The target is cation efflux system protein CusF, from Pseudomonadota.

Target sequence: MRKVPPFALAALLALASPAWAQSVKATVTKVDPAAGKVTLDHERIPKLDMDAMTMAYKVKDPAMLKDLKSGDKVEFDVDEAGGQYTVTQIQKAK

Starting antibody Fv, with VH and VL each numbered sequentially: VH: EVQLVESGGGLVQPGGSLRLSCAASGFTFSKDFMNWVRQAPGKGLEWVGQILNKPAGYTTHYAESVKGRFTISRDDSKNSLYLQMNSLKTEDTAVYYCARPDPRRSKNFYWGQGTTVTVSS VL: DIVMTQTPLSLSVTPGQPASISCKSSQSLQSSFGINYLNWVLQKPGQSPQRLIYEASKRDSGVPDRFSGSGSGTDFTLKISRVEAEDVGVYYCMQSREGYTFGQGTKLEIK

A model of the two together, with the target as the first chain:
């Protein structure tokens, strides 16, 4: 019974997530759970040709906001969804 | 070839209003963030404000000197940018330029020839 | 608004000689991730302004290598190693960290 545990293999795959490699860096300046929005002071977003700025974004899922607060450093991804820029992933950075 | 043509300048009294237009061609106007910049006589450049694109909700940003008095809008179907100027002051006297990023990969402002606004009694 | 202060406001330079322009910002232009959002823009006589330098030190495409930018945080410098007649015009520093703000401009002339 000399098998690699399934949990070790799953943990390795989770560490290789593309979201960590391709995300835009930002600092959270405001969280508005009622509106489903987060305000981000973010770096340039190359895929949108968007300069660094502070801007409010809708989030894809309001649950993404649960553990975020002003001052948090994050990495996020944004896409155009339904004709609007929408945060599709956001996680605290270390 | 990018072209930006400003119009609508003129002489106006303090407290008056004026609307500037900018006609754009030679690029995909609807994707770009657009800016207004001005230059007072014998002075340097001053950024007036910006309007983002439709996916960014047409969000606007303004210099403090014009906030509450000036409104930027756009009509993507007409490739047109607008500046509504209200409560004009003599300090608003300037040549007004609309500006956009250089269509080559380097992000310059590319500017028209400007339109002159004179605010004087 | 972030205030940008340039010095000097004018330069008169013999062709082939160096020139240096200083720019200070009232707030740091360095992002929390180390990028300095400082640009240098040249307005040649009768022309629209064109960017020379972005991110404090990166030359735009087609800009001669006699132009160089340096600095970080609140203090920035544009250097021209050998001024040529085509370099005449007004040079502006411009922050792009929060909106855009120009310095007062530095007029460069050939003497």
């Amino acid at each position: 019974m000399r098998k690699v545990p399934p949990f070790a293999l799953a943990a390795l795959l989770a560490l290789a997530s593309p979201a960590w490699a391709q995300s835009v860096k930002a600092t959270v300046t405001k969280v508005d759970p009622a509106a489903g929005k987060v305000t981000l002071d973010h770096e340039r977003i190359p895929k949108l040709d968007m300069d660094a700025m502070t801007m409010a974004y809708k989030v894809k899922d309001p649950a993404m906001l649960k553990d975020l607060k002003s001052g948090d450093k994050v990495e996020f991804d944004v896409d155009e969804a339904g004709g609007q820029y929408t945060v599709t992933q956001i996680q605290k950075a270390k | 070839e990018v072209q930006l043509v400003e119009s609508g300048g003129g002489l106006v009294q303090p407290g008056g209003s004026l609307r500037l237009s900018c006609a754009a061609s030679g690029f995909t106007f609807s994707k770009d963030f657009m800016n207004w910049v001005r230059q007072a006589p014998g002075k340097g450049l001053e950024w007036v404000g910006q309007i983002l694109n439709k996916p960014a909700g047409y969000t606007t940003h303004y210099a403090e000197s014009v906030k509450g008095r000036f409104t930027i809008s756009r009509d993507d179907s007409k490739n047109s940018l607008y500046l509504q100027m209200n409560s004009l002051k003599t300090e608003d006297t300037a040549v007004y330029y609309c500006a956009r990023p250089d269509p080559r990969r380097s992000k310059n402002f590319y500017w028209g020839q400007g339109t002159t606004v004179t605010v004087s009694s | 608004d972030i205030v940008m202060t340039q010095t000097p406001l004018s330069l008169s330079v013999t062709p082939g000689q160096p020139a240096s322009i200083s720019c200070k910002s009232s707030q740091s232009l360095q992002s929390s991730f180390g990028i300095n959002y400082l640009n240098w823009v040249l307005q040649k006589p009768g022309q629209s302004p064109q960017r020379l330098i972005y991110e404090a030190s990166k030359r735009d495409s087609g800009v001669p290598d006699r132009f160089s930018g340096s600095g970080s945080g609140t203090d920035f410098t544009l250097k021209i190693s050998r001024v040529e007649a085509e370099d005449v015009g007004v040079y502006y520093c411009m922050q792009s960290r929060e909106g855009y703000t120009f310095g007062q401009g530095t007029k460069l002339e050939i003497k």

Every structure and outcome here comes from computational prediction, and none has been measured in an experiment.

Does predicted binding go up, go down or stay flat after VH A56→F?

Prediction: Up, and this variant becomes the current lead. In CDR-H2, alanine touches target M55 and Y85, while phenylalanine also reaches M50 and Y57, probably filling a hydrophobic patch more fully. The binder shifts: VL S32 gains hydrogen bonds to target T27 and D41, and VH F33 moves from target M50 to M55. VH L52 leaves target M53, and VH N53 loses its hydrogen bond to target Y85.

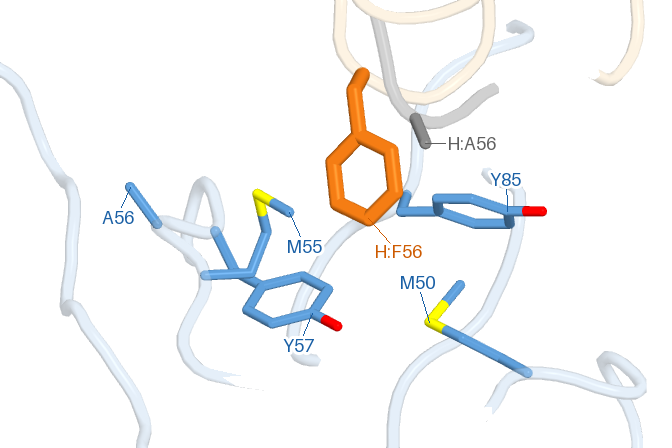
VH A56→F, with the old side chain gray, the new one orange, and target M50, M55, Y57 and Y85 blue. Each close-up shows one of several predicted models, with close polar atoms joined by dashes; the description keeps to bonds found in a majority of the models.

What is the expected effect of VH L52→I + VL Y37→I on binding?

Prediction: Decline, and a large one. VH I52 keeps leucine's contact with target M55, but in CDR-L1, VL I37 loses tyrosine's hydrogen bond to the target A52 backbone. VH F33 also leaves target M55, and VH R105 comes near target R44, pairing two positive charges. Any of these changes could contribute.

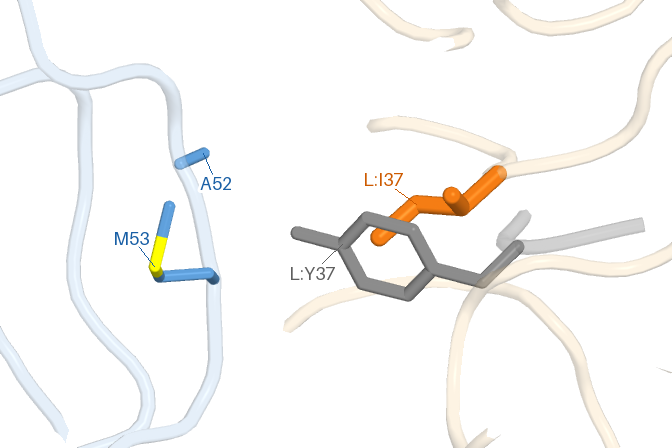
VL Y37→I, shown with target A52 and M53.

Is VL S31→H + VL S32→E expected to let the binder engage the target more strongly?

Prediction: No, far less strongly. In CDR-L1, serine 31 only grazes target D41, whereas histidine hydrogen-bonds to D41 and H42. VL E32 keeps a bond to target T27 and adds a salt bridge to K73, but loses serine's bonds to D41. That loss, or a carboxylate near an acidic residue, may outweigh the gains.

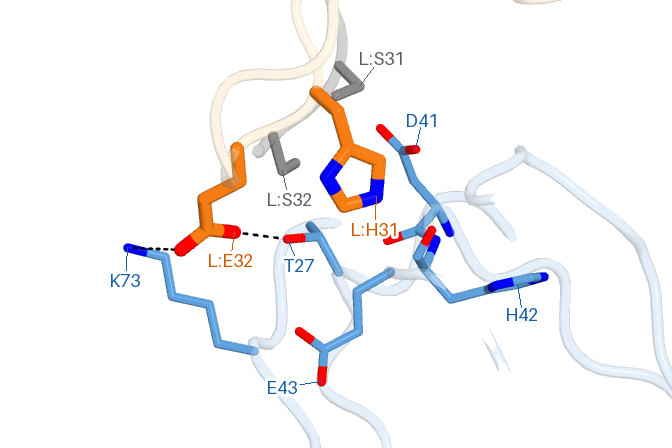
VL S31→H + VL S32→E, with target T27, D41, H42, E43 and K73.

In which direction does VL Y37→T shift predicted affinity?

Prediction: Sharply downward. Tyrosine's hydrogen bond to the target A52 backbone disappears, and threonine finds no lasting contact, probably because it is too short. New packing between VL S32 and target T27 does not compensate.

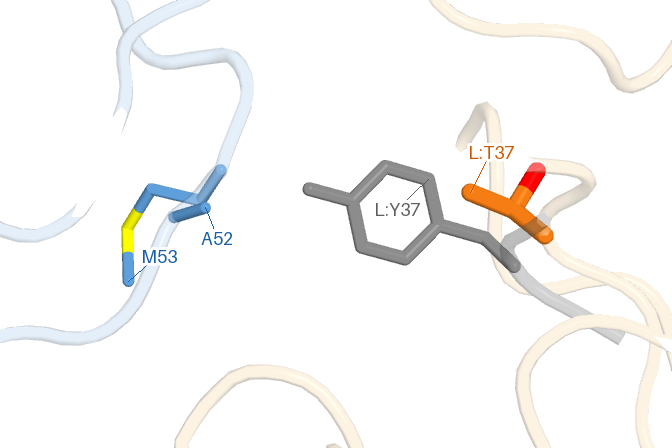
VL Y37→T, shown with target A52 and M53.

After VH F33→L + VH P103→K + VL F33→K, does the modelled binder attach better?

Prediction: No, much less well. In CDR-H1, VH L33 loses the contact with target M55, and in CDR-H3, VH K103 only brushes target D49 and D51. VL K33 forms a salt bridge with target E43 but gives up the ring's packing against K25, A26 and H42. The binder shifts, and VL S32 loses its bond to target T27. Lost aromatic packing is a plausible cause, though no mutation is isolated.

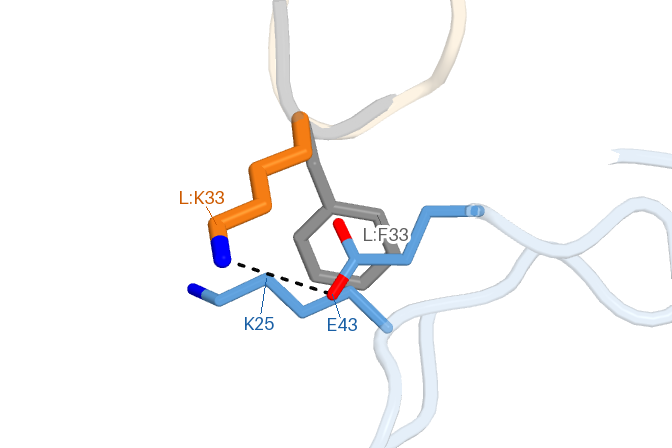
VL F33→K near target K25 and E43, with the old binder laid onto the new pose.

Up, down or flat: where does computed binding go after VH L52→P?

Prediction: Down. This CDR-H2 leucine rests against target M55, and proline keeps no stable contact. Proline also constrains the backbone, which may disturb the loop.

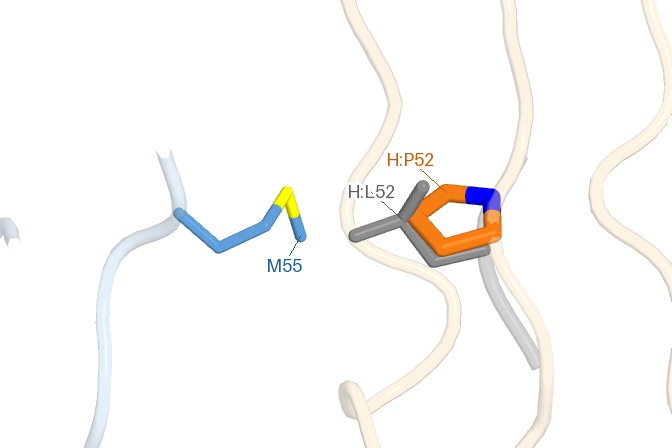
VH L52→P, shown with target M55.

What verdict describes the predicted binding consequence of VH P55→N + VL S31→T?

Prediction: Decline. In CDR-H2, asparagine keeps proline's backbone hydrogen bond and packing with target Y85, and trades packing against E80 for hydrogen bonds to E80 and G83. VL T31 settles against target D41, and VH R104 against target D49. These added contacts do not explain the decline.

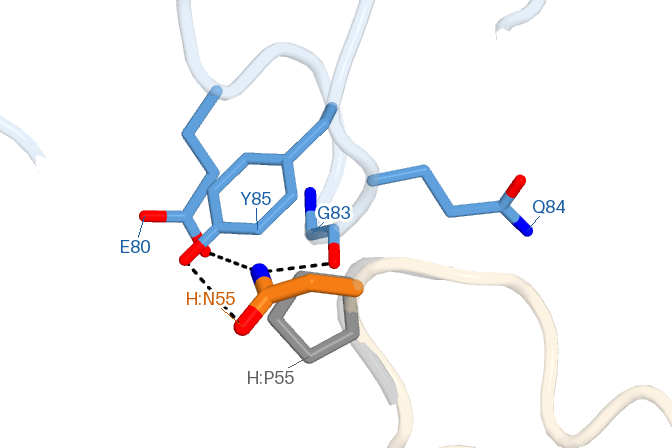
VH P55→N, with target E80, G83, Q84 and Y85.

Will VH F56→A + VL Y37→F + VL E98→D make the modelled binder engage more strongly?

Prediction: No, far less strongly. VH A56 retains target Y85 but loses M50, M55 and Y57, a likely cost despite some new contacts nearby. VL F37 lies against target A52 instead of hydrogen-bonding to it, and VL position 98, in CDR-L3, has no lasting contact before or after.

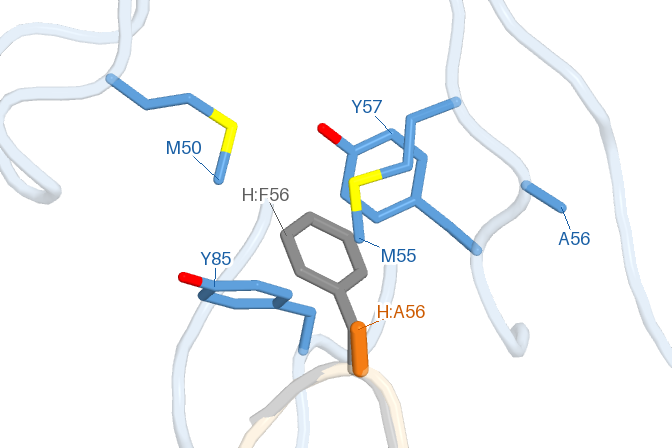
VH F56→A, with target M50, M55, Y57 and Y85.

Which way is affinity expected to move with VH F56→I?

Prediction: Steeply downward. The variant cannot be placed reliably on the target, so its contacts are unknown. Hydrophobicity alone seems insufficient: branched isoleucine may be unable to span target M50, M55, Y57 and Y85 as the flat ring does.

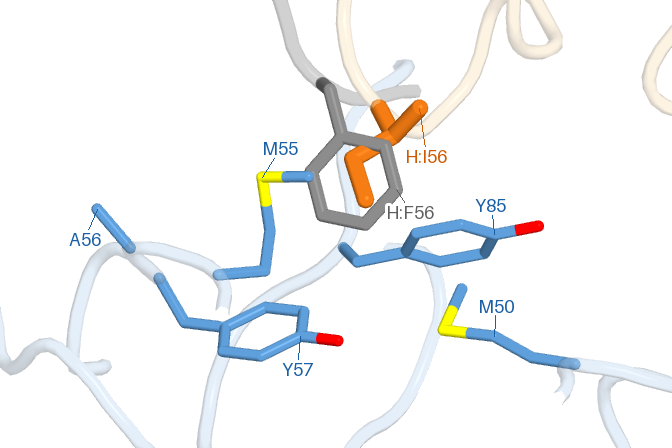
VH F56→I, with target M50, M55, Y57 and Y85.

Is the binder predicted to attach better after VH N53→I + VH K107→R + VL Y37→F?

Prediction: Yes, it attaches better, and all three mutations join the current lead. VH I53 grazes target Y85, where asparagine had no stable contact, and VH position 107 stays unengaged. VL F37 swaps a hydrogen bond for packing against target A52. Given the isoleucine and threonine variants, the ring at VL 37 may matter more than its hydroxyl, but the gain cannot be assigned to one mutation.

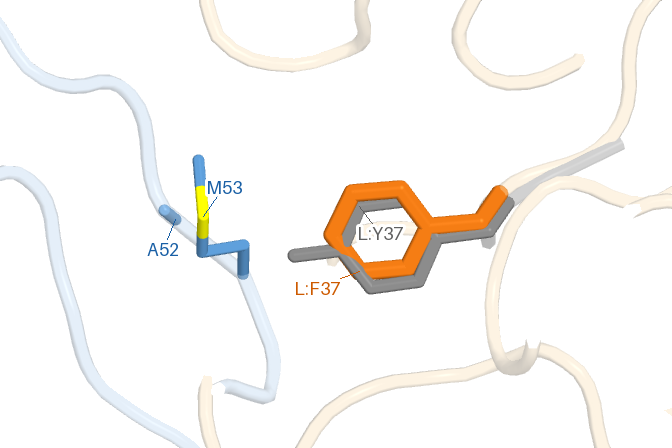
VL Y37→F, shown with target A52 and M53.

Is predicted binding up, down or flat after VH P55→A?

Prediction: Flat, so the current lead keeps proline. Both residues lie against target Y85 and share a backbone-to-backbone hydrogen bond with it. That bond needs no particular side chain, which may explain the tolerance.

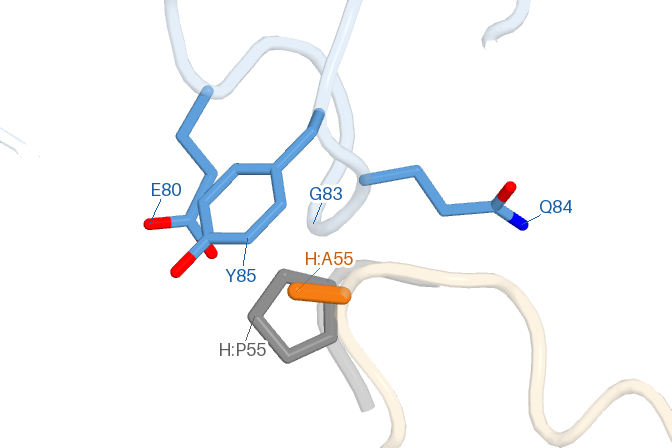
VH P55→A, with target E80, G83, Q84 and Y85.

What does VH P55→F + VH G57→S + VL S31→H mean for computed binding?

Prediction: Decline, by a wide margin. VH F55 keeps target Y85 and adds E80, G83 and Q84. VH S57 hydrogen-bonds to target Q84, which glycine only skims, and VL H31 bonds to target D41 and H42. The contacts leave the drop unexplained. Both variants carrying VL H31 fare much worse, but neither tests it alone.

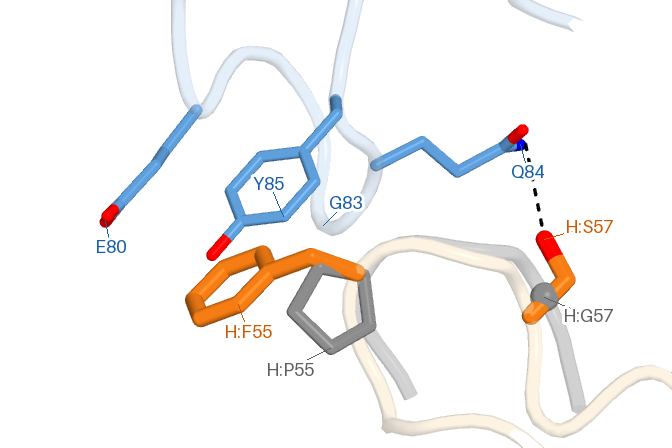
VH P55→F + VH G57→S, with target E80, G83, Q84 and Y85.

Is VH F56→D expected to make the binder engage more strongly?

Prediction: No, far less strongly. No reliable bound arrangement emerges. Aspartate is short and charged, so it probably both forfeits the ring's packing and pays to shed water beside the target's methionines and tyrosines.

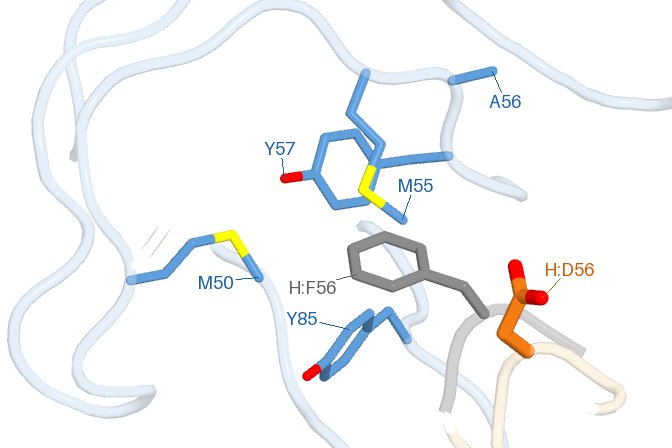
VH F56→D, with target M50, M55, Y57 and Y85.

In which direction does VH P101→Q + VL G99→L move predicted affinity?

Prediction: Upward, and both mutations enter the current lead. Neither position, in CDR-H3 and CDR-L3 respectively, holds a target contact before or after. However, VH P103 and VH S106 gain backbone hydrogen bonds with target D51, and VH R104 now rests against target D49. The effect seems indirect, perhaps through a repositioned CDR-H3, and either mutation or both could be responsible.

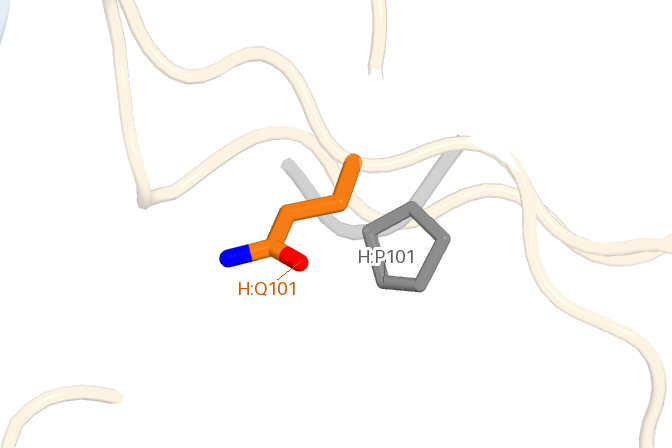
VH P101→Q, with no target residue close enough to be drawn.

Does the modelled binder attach better after VH K54→H?

Prediction: No, about as before, and the current lead keeps lysine. This CDR-H2 lysine skims target G83 and Q84, while histidine contacts G83 and hydrogen-bonds to its backbone. The new bond may do little more than replace one to water.

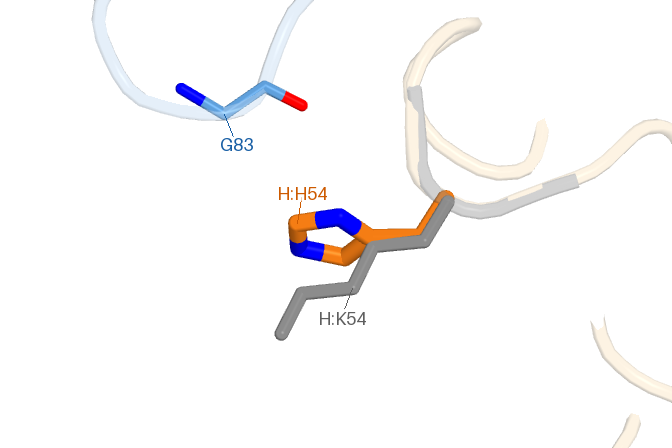
VH K54→H, shown with target G83.

Up, down or flat: what is expected of binding after VH F33→I + VH P55→Q?

Prediction: Flat, and neither mutation is kept. VH I33 has only a faint contact with target M55, where phenylalanine packs, and VH Q55 preserves the backbone bond and packing with target Y85. The VH F33 ring appears dispensable in this combination.

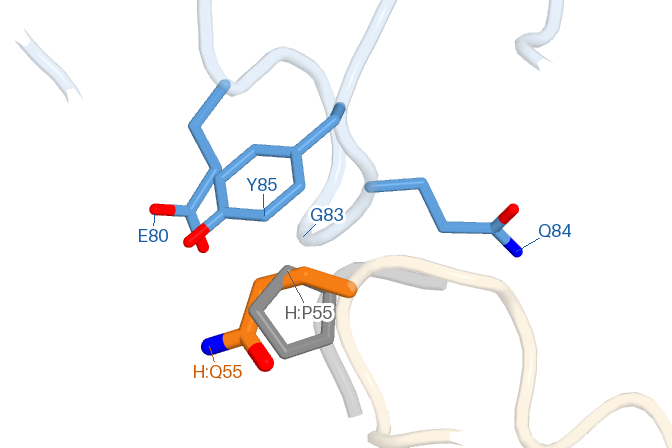
VH P55→Q, with target E80, G83, Q84 and Y85.

What verdict sums up the predicted effect of VH G57→A + VL F33→H on binding?

Prediction: Negligible, so the current lead stands. VH A57 grazes target Q84 just as glycine does. VL H33 keeps target K25, H42 and E43, loses A26 and adds a hydrogen bond to the D41 backbone. Histidine's flat ring plausibly does much of phenylalanine's job.

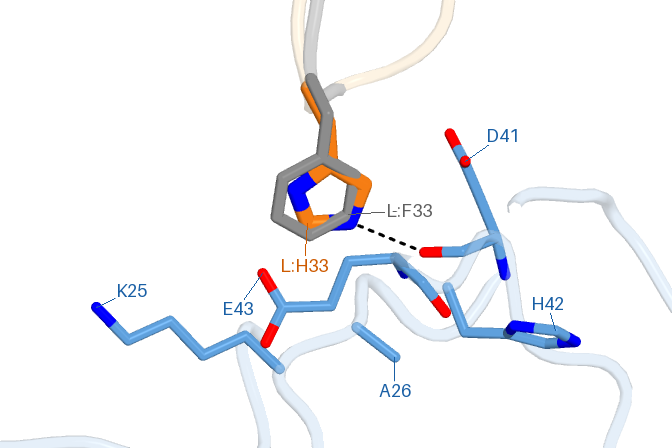
VL F33→H, with target K25, A26, D41, H42 and E43.

Will VH I53→F + VH F56→A + VL S32→D let the modelled binder engage more strongly?

Prediction: No, less strongly. VH F53 gains packing against target Y85, as does VL F37 against target A52. But VH A56 retains only target M55, which VH F33 no longer reaches, and VL D32 keeps its bond to target T27 while losing those to D41. A ring at VH 53 apparently cannot offset these combined losses.

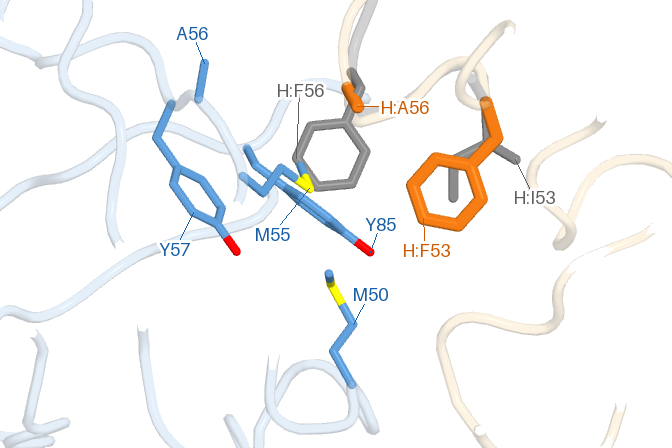
VH I53→F + VH F56→A, with target M50, M55, Y57 and Y85.

The best design overall carries VH N53→I + VH A56→F + VH P101→Q + VH K107→R + VL Y37→F + VL G99→L. It is predicted to bind far better than the starting antibody, with a confidently modelled interface.

Final sequence: VH: EVQLVESGGGLVQPGGSLRLSCAASGFTFSKDFMNWVRQAPGKGLEWVGQILIKPFGYTTHYAESVKGRFTISRDDSKNSLYLQMNSLKTEDTAVYYCARQDPRRSRNFYWGQGTTVTVSS VL: DIVMTQTPLSLSVTPGQPASISCKSSQSLQSSFGINFLNWVLQKPGQSPQRLIYEASKRDSGVPDRFSGSGSGTDFTLKISRVEAEDVGVYYCMQSRELYTFGQGTKLEIK

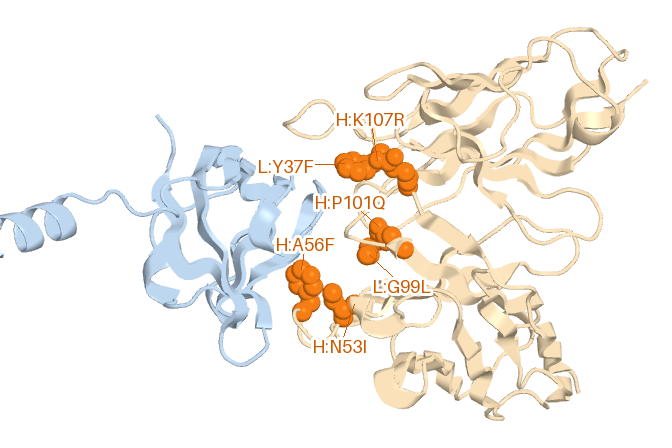
The whole final complex, with the target pale blue, the binder pale orange and side chains that differ from the start as orange spheres.

Against CusF, the predictions most clearly favor phenylalanine at VH 56, covering target M50, M55, Y57 and Y85. Alanine, isoleucine and aspartate all fare worse there. Next door, VH 55 holds target Y85 through packing and a backbone bond, and accepts proline, alanine or glutamine. VH F33 adds contact with target M55, while CDR-H3 meets target D49 and makes backbone bonds with D51.

On VL, the predictions favor serine at 32 for hydrogen bonds to target T27 and D41, and a flat ring at 33 against target K25, H42 and E43. They also favor an aromatic residue at VL 37, although it is not a main contact in the final complex. VL R97 supplies a salt bridge to target D41, and VL E55 sits near the like-charged target D51, but no variant tests either.

The predictions argue against proline at VH 52, threonine at VL 37 and, less certainly, acidic residues at VL 32, lysine at VL 33 or histidine at VL 31. Extra hydrogen bonds alone are a poor guide to predicted binding, since several variants add them with no benefit.